Mutating a nanobody against glutaredoxin 2

The target is glutaredoxin 2 from Acidobacteriota, possibly one domain of it: MKPRVTLYTRAGCCLCDEAKHVISEAHAHADFEYEELDIDSDPDLLRLYNDEVPVIAINRVKAFKYRVNMNDFLKKLAARA

The starting nanobody, numbered sequentially rather than by an antibody scheme, is: QVQLQESGGGLVQAGGSLRLSCAASGNTDNILESGWYRQAPGKEREFVASILGSSYTEYADSVKGRFTISRDNAKNTVYLQMNSLKPEDTAVYYCAVSTPDTAPTGEYFAYWGQGTQVTVSS

The two are predicted to dock like this:
Amino acid sequence: MKPRVTLYTRAGCCLCDEAKHVISEAHAHADFEYEELDIDSDPDLLRLYNDEVPVIAINRVKAFKYRVNMNDFLKKLAARA
Amino acid sequence: QVQLQESGGGLVQAGGSLRLSCAASGNTDNILESGWYRQAPGKEREFVASILGSSYTEYADSVKGRFTISRDNAKNTVYLQMNSLKPEDTAVYYCAVSTPDTAPTGEYFAYWGQGTQVTVSS
């Protein structure tokens, strides 16, 4: 089953941009669906995450917060696939 | 903990409409995603629609264009508007919710209602 990666993010977030870069490069190594959800455009997401972004979920279950490296990302992606 | 109660089911003729409601109580500020599933007799429970937060919706292909999910935070209630109903839509409809702290090895939708019957006659 193809895993689904969700990034909870916001504009002007350097850590979010770093997380996006890791996920983007991961497409060369693994097959997964990807979505970005802007917490500032959704009052419920803003309340739940309260400026504490980025958060990466795999199959909608939280996997990483703030920082991620490629090795850890690919490992958890494979474990949850 | 979150408690869920479905309502709005019933008998309707093909082509008709129903609106299901899912009222949530308890720790409702912690709800991440709300969804509707259905199960017909002798079949596996299947995904119908979901809303993540207040605006990120998804639909099963079989209901796209006919069903609309929405959320009213003031009432802690999620709705499923079902239009152009078909006999194939006959099932028990369940609402379910997730929270951000769902464990990786647990069920993503941790809280479920008891279900409401929808019957569509030809």

All structures and effects here are computed predictions, with no experimental confirmation.

The predicted binding change for G53A, in CDR2, is a large decrease. The binder's G53 sits lightly against target D42, D44 and L45, and with alanine no reliable pose emerges. Probably even a methyl group is too much here, or the loop needs a backbone shape that glycine allows.

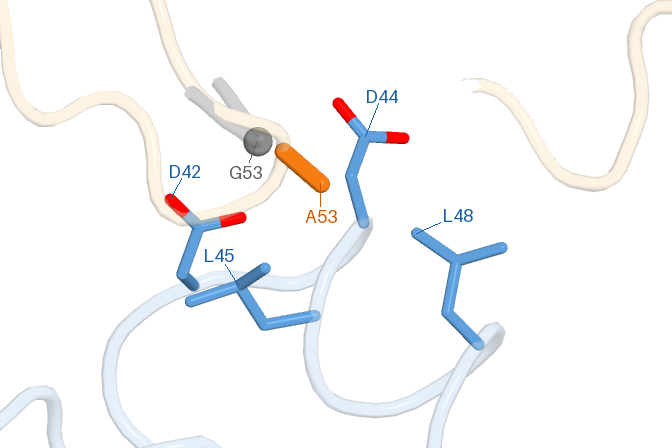
G53A overlaid on the earlier pose near target D42, D44, L45 and L48, with the old side chain gray, the new one orange and target residues blue. These views use one predicted model apiece and draw its polar contacts as dashes; the discussion ignores those that don't recur across predictions.

Incorporating P104V in CDR3 is predicted to leave affinity about the same. Proline rests against target V61 and R80, whereas valine only grazes V61 and K62, and binder L32 picks up target Y49. The proline's contacts seem dispensable, but the baseline stays unchanged.

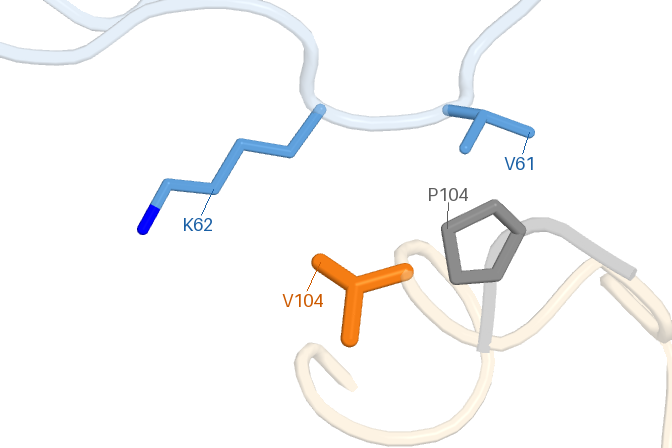
P104V beside target V61 and K62, with the old binder laid onto the new pose.

With the CDR1 mutant L32A, predicted target binding is diminished. Leucine lies against target L48, which alanine no longer steadily reaches. The pose shifts, and binder Y56 loses its hydrogen bonds to target S41 and the D38 backbone. That leucine pairing may therefore help position the whole nanobody.

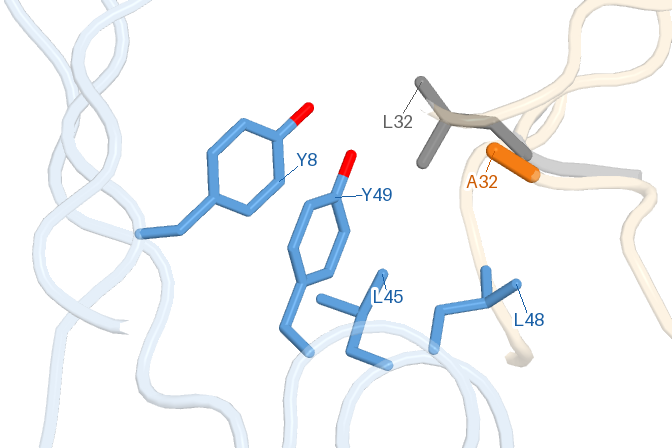
L32A with target Y8, L45, L48 and Y49.

Should E33Y and Y56F be adopted, the target is expected to be held more weakly. Binder E33 forms a salt bridge with target R60; tyrosine instead leans on R60 and hydrogen bonds to its backbone and to target Y8. F56 keeps the packing against target L37, D42 and L45 but lacks the hydroxyl for bonding to D38 and S41. Either loss could matter, and new CDR3 bonds to target K62 apparently don't compensate.

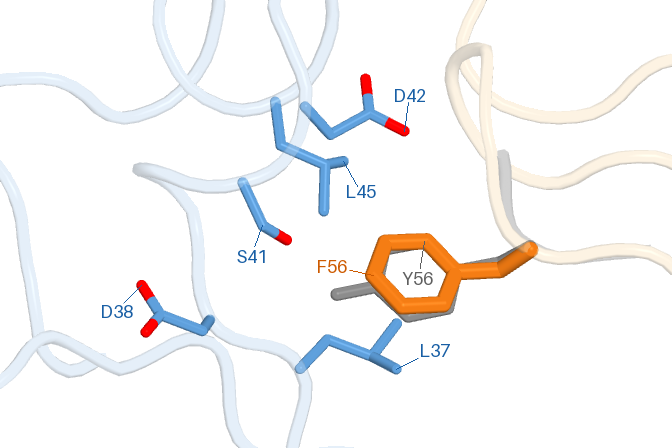
Y56F with target L37, D38, S41, D42 and L45.

For G53E, the computed change in binding is a steep drop, again without a trustworthy pose. Glutamate would bring both bulk and negative charge to where glycine brushes target D42, D44 and L45. Since neutral alanine also fares badly, crowding or backbone geometry is the likelier shared cause.

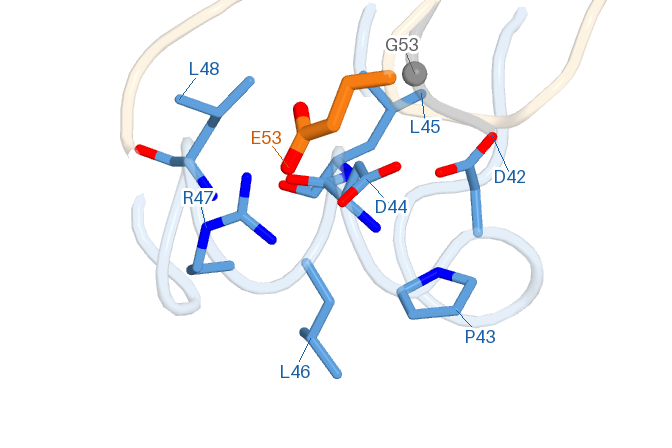
G53E overlaid on the earlier pose, with the target stretch from D42 to L48.

Introducing D29G and E58D is predicted to reduce affinity. Binder position 29 keeps its backbone hydrogen bond to target R47. E58, however, forms salt bridges to target R4 and R60, and aspartate, one carbon shorter, makes only marginal contact with R4. Lost reach is a plausible cause, though the glycine may contribute.

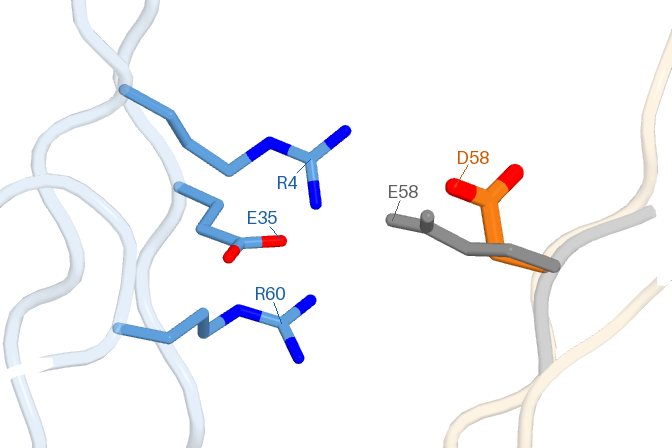
E58D with target R4, E35 and R60.

In the S55T and Y56H variant, modelled target binding is enhanced. Threonine keeps serine's backbone and side-chain hydrogen bonds to target D42 and adds packing against it. Histidine retains only the L37 contact from tyrosine's larger set. Meanwhile, binder D29 gains a salt bridge to target R47, and binder L32 reaches target Y49. The fit may improve overall, but neither mutation can be credited alone. Both enter the baseline.

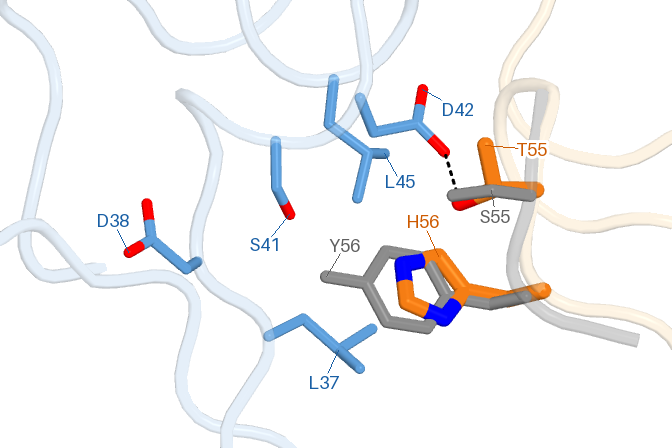
S55T and Y56H with target L37, D38, S41, D42 and L45.

If L32S and H56F are adopted, the predicted hold on the target is weaker. Phenylalanine extends position 56's packing from target L37 to D42 and L45, but small, polar serine hardly reaches target L48 and loses Y49. The pose shifts and the binder's D29 salt bridge disappears. The resemblance to L32A points toward the missing leucine.

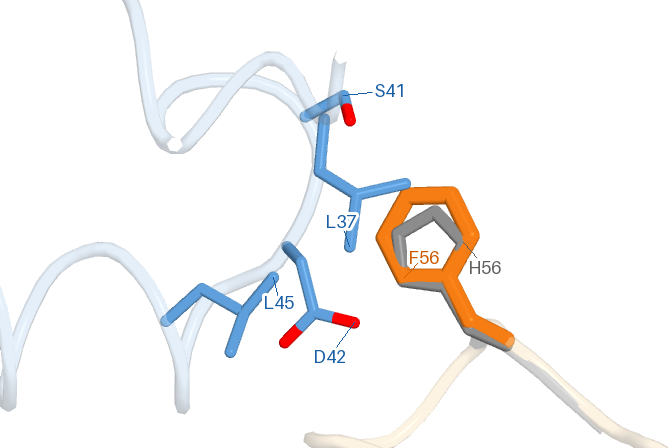
H56F with target L37, S41, D42 and L45.

The predicted effect of H56R with Y108D is a decrease in binding. Arginine keeps histidine's contact with target L37 and adds a salt bridge to target E35. In CDR3, aspartate gives up the tyrosine's packing on target R60 and V61. Losing that broad aromatic surface may outweigh the new charge pair.

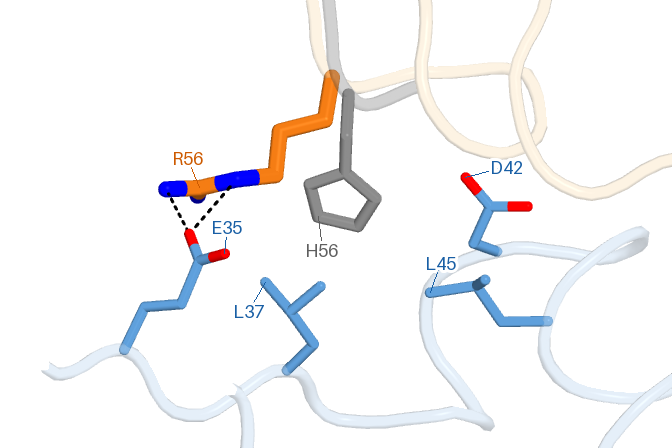
H56R with target E35, L37, D42 and L45.

Incorporating L32E and T55R is expected to lower affinity. The nanobody docks differently, with position 32 leaving target L48 and Y49 for a salt bridge to target K65, near the like-charged target E52. Arginine at 55 loses all of threonine's contacts with target D42. These charged replacements seem to dislodge two anchors at once.

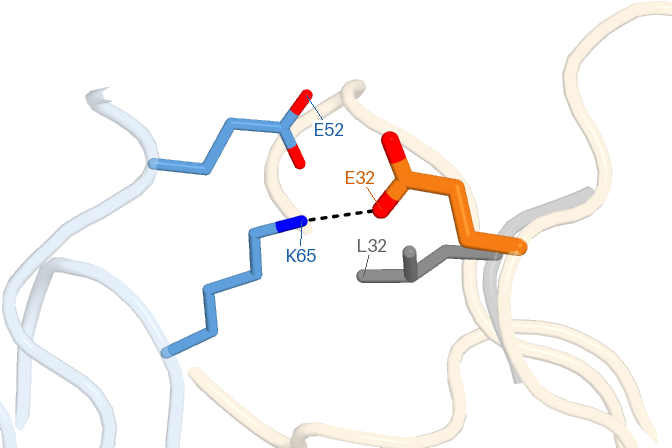
L32E near target E52 and K65, with the old binder laid onto the new pose.

For mutant L52E, predicted binding is greatly diminished. The binder's leucine packs against target R60, so an acid might look attractive. Instead, the pose changes, and the glutamate contacts target L48 and pairs with target K62. The original site, near target L37 and L45, probably suits a nonpolar side chain better.

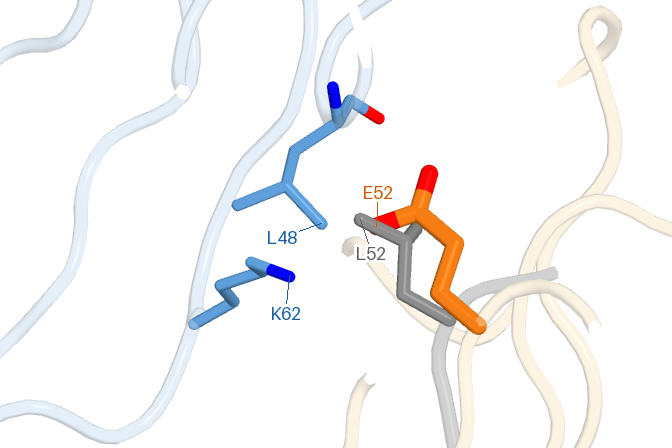
L52E near target L48 and K62, with the old binder laid onto the new pose.

Should L52I be adopted, the target is predicted to be bound more weakly. Isoleucine contacts target L37 instead of R60, and binder D29, S54 and R71 lose contacts with target R47 or D44. Hydrophobicity alone is evidently insufficient: branching closer to the backbone may change how CDR2 sits.

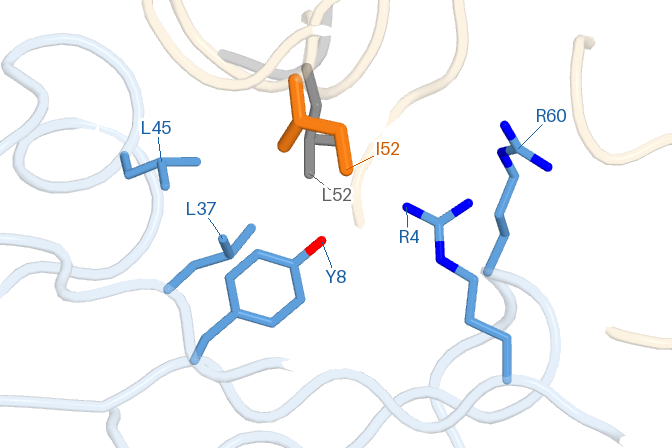
L52I with target R4, Y8, L37, L45 and R60.

The computed binding change for P100L is an increase. Proline contacts only target L48, while leucine reaches Y49 too. Binder S54 also settles against target D44, although binder D29 loses its salt bridge and L32 its contact with Y49. The longer nonpolar side chain likely covers this hydrophobic patch better, and it joins the baseline.

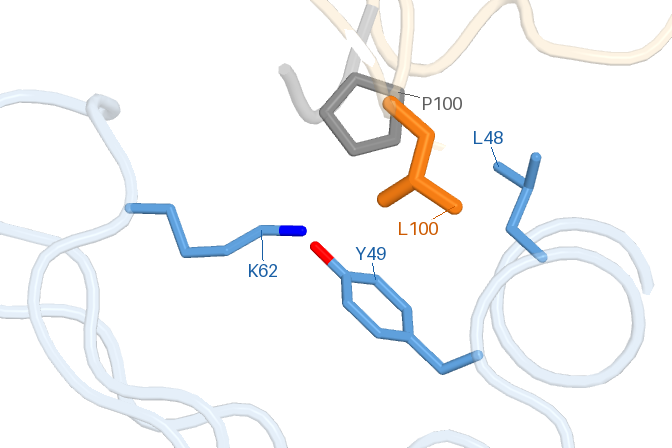
P100L with target L48, Y49 and K62.

Adding T102A and A103S is predicted to reduce affinity. Neither CDR3 position touches the target consistently before or after, and binder L52 actually regains contact with target R60. The contacts don't explain this result.

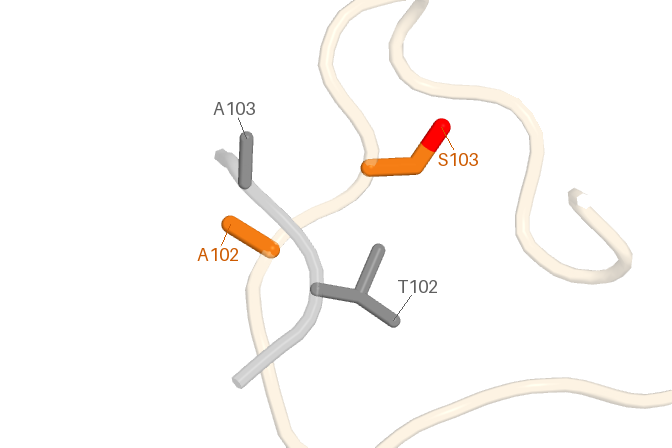
T102A and A103S, with no target residue close enough to draw.

With I31R and Y108D, modelled target binding is sharply diminished. Binder position 31 only skims target L48 as either residue. Position 108 trades its packing on target R60 for a faint contact with N59. Both variants containing Y108D lose ground, which suggests the ring matters, though the arginine could add its own penalty.

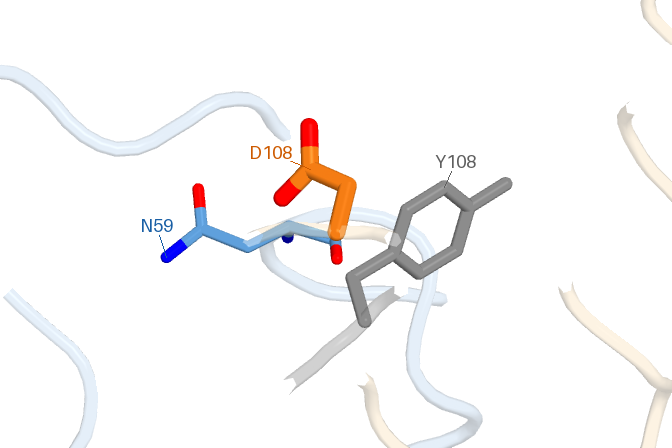
Y108D near target N59, with the old binder laid onto the new pose.

If E58D and L100P go in, the target is expected to be held less tightly. Aspartate again loses the salt bridges to target R4 and R60, and proline keeps target L48 but gives up Y49. Because this reverses a favorable mutation, the cost of E58D itself remains uncertain.

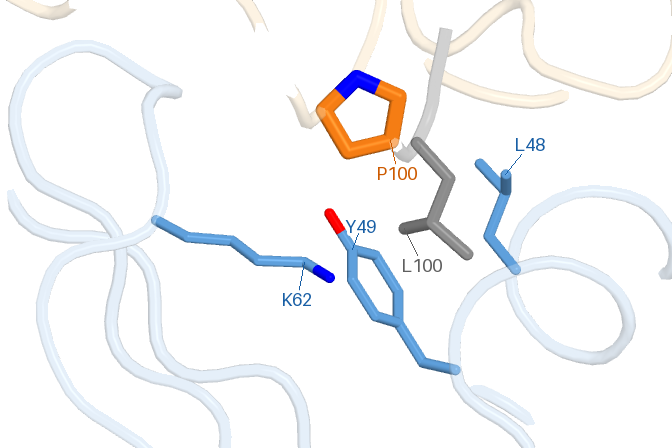
L100P with target L48, Y49 and K62.

The predicted binding change for D29V with T105N is essentially none. Valine preserves the hydrogen bond to target R47, which uses the binder's backbone, and position 105 has no stable target contact either way. The baseline is kept.

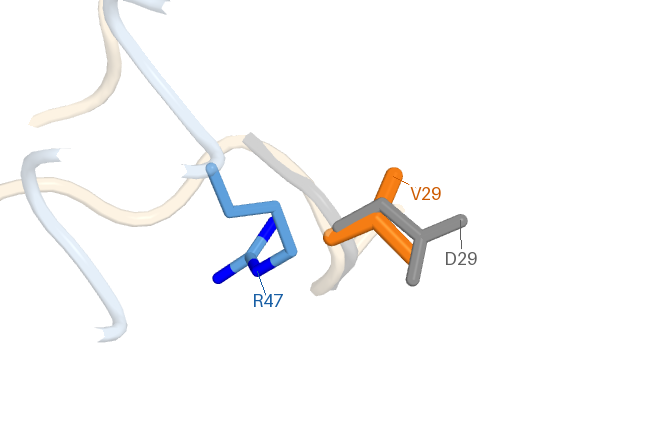
D29V beside target R47.

Incorporating S98G and T102A is predicted to boost affinity. Position 98 stays out of steady contact, and A102 just brushes target V61. Elsewhere, binder L52 gains packing on target L45 and R60, and binder L100 on target K62. Smaller side chains may let CDR3 settle differently. T102A also appears in the earlier unfavorable pair, so its value alone is unknown. Both mutations are carried forward.

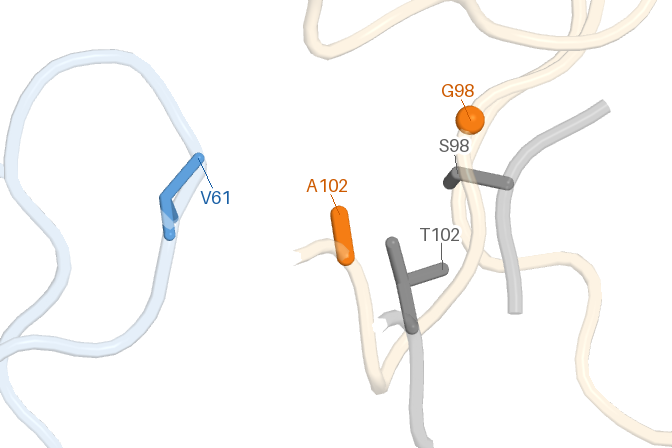
S98G and T102A with target V61.

In the D29V and G106S variant, predicted target binding is preserved. Position 29 again keeps its backbone bond to target R47, and position 106 makes no lasting contact as glycine or serine. The aspartate side chain looks optional here, and the baseline stands.

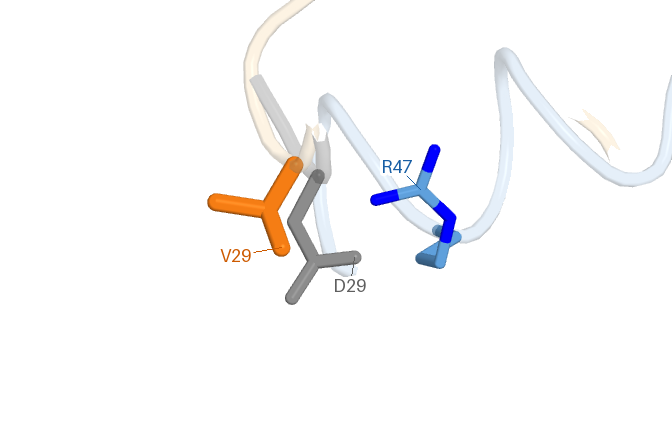
D29V with target R47.

The best design overall carries S55T, Y56H, S98G, P100L and T102A. It has a confidently modelled interface and is predicted to bind far better than the start: QVQLQESGGGLVQAGGSLRLSCAASGNTDNILESGWYRQAPGKEREFVASILGSTHTEYADSVKGRFTISRDNAKNTVYLQMNSLKPEDTAVYYCAVGTLDAAPTGEYFAYWGQGTQVTVSS

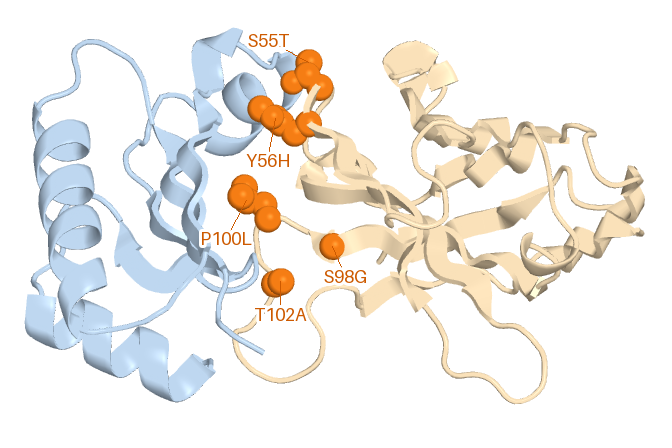
The final complex, with the target pale blue, the binder pale orange and side chains that differ from the start as orange spheres.

For this target, the predictions favor nonpolar coverage of its L45, L48 and Y49, supplied by leucines at binder positions 32, 52 and 100. They favor glycine at 53, followed by small hydroxyl residues, S54 and T55, that hydrogen bond to target D42. Histidine at 56, against target L37, does well alongside T55. Framework R71 pairs with target D44, though it is never varied.

On the target's basic side, the predictions favor glutamates at binder 33 and 58 to reach R60, with E58 also reaching R4, and tyrosine at 108 against R60 and V61, although this evidence comes from paired mutations. Small residues at 98 and 102 help in combination, while 29 and 104 tolerate valine. The things to avoid are adding a side chain at 53, shrinking or charging 32, putting an acid or isoleucine at 52, and giving up established packing for a new salt bridge.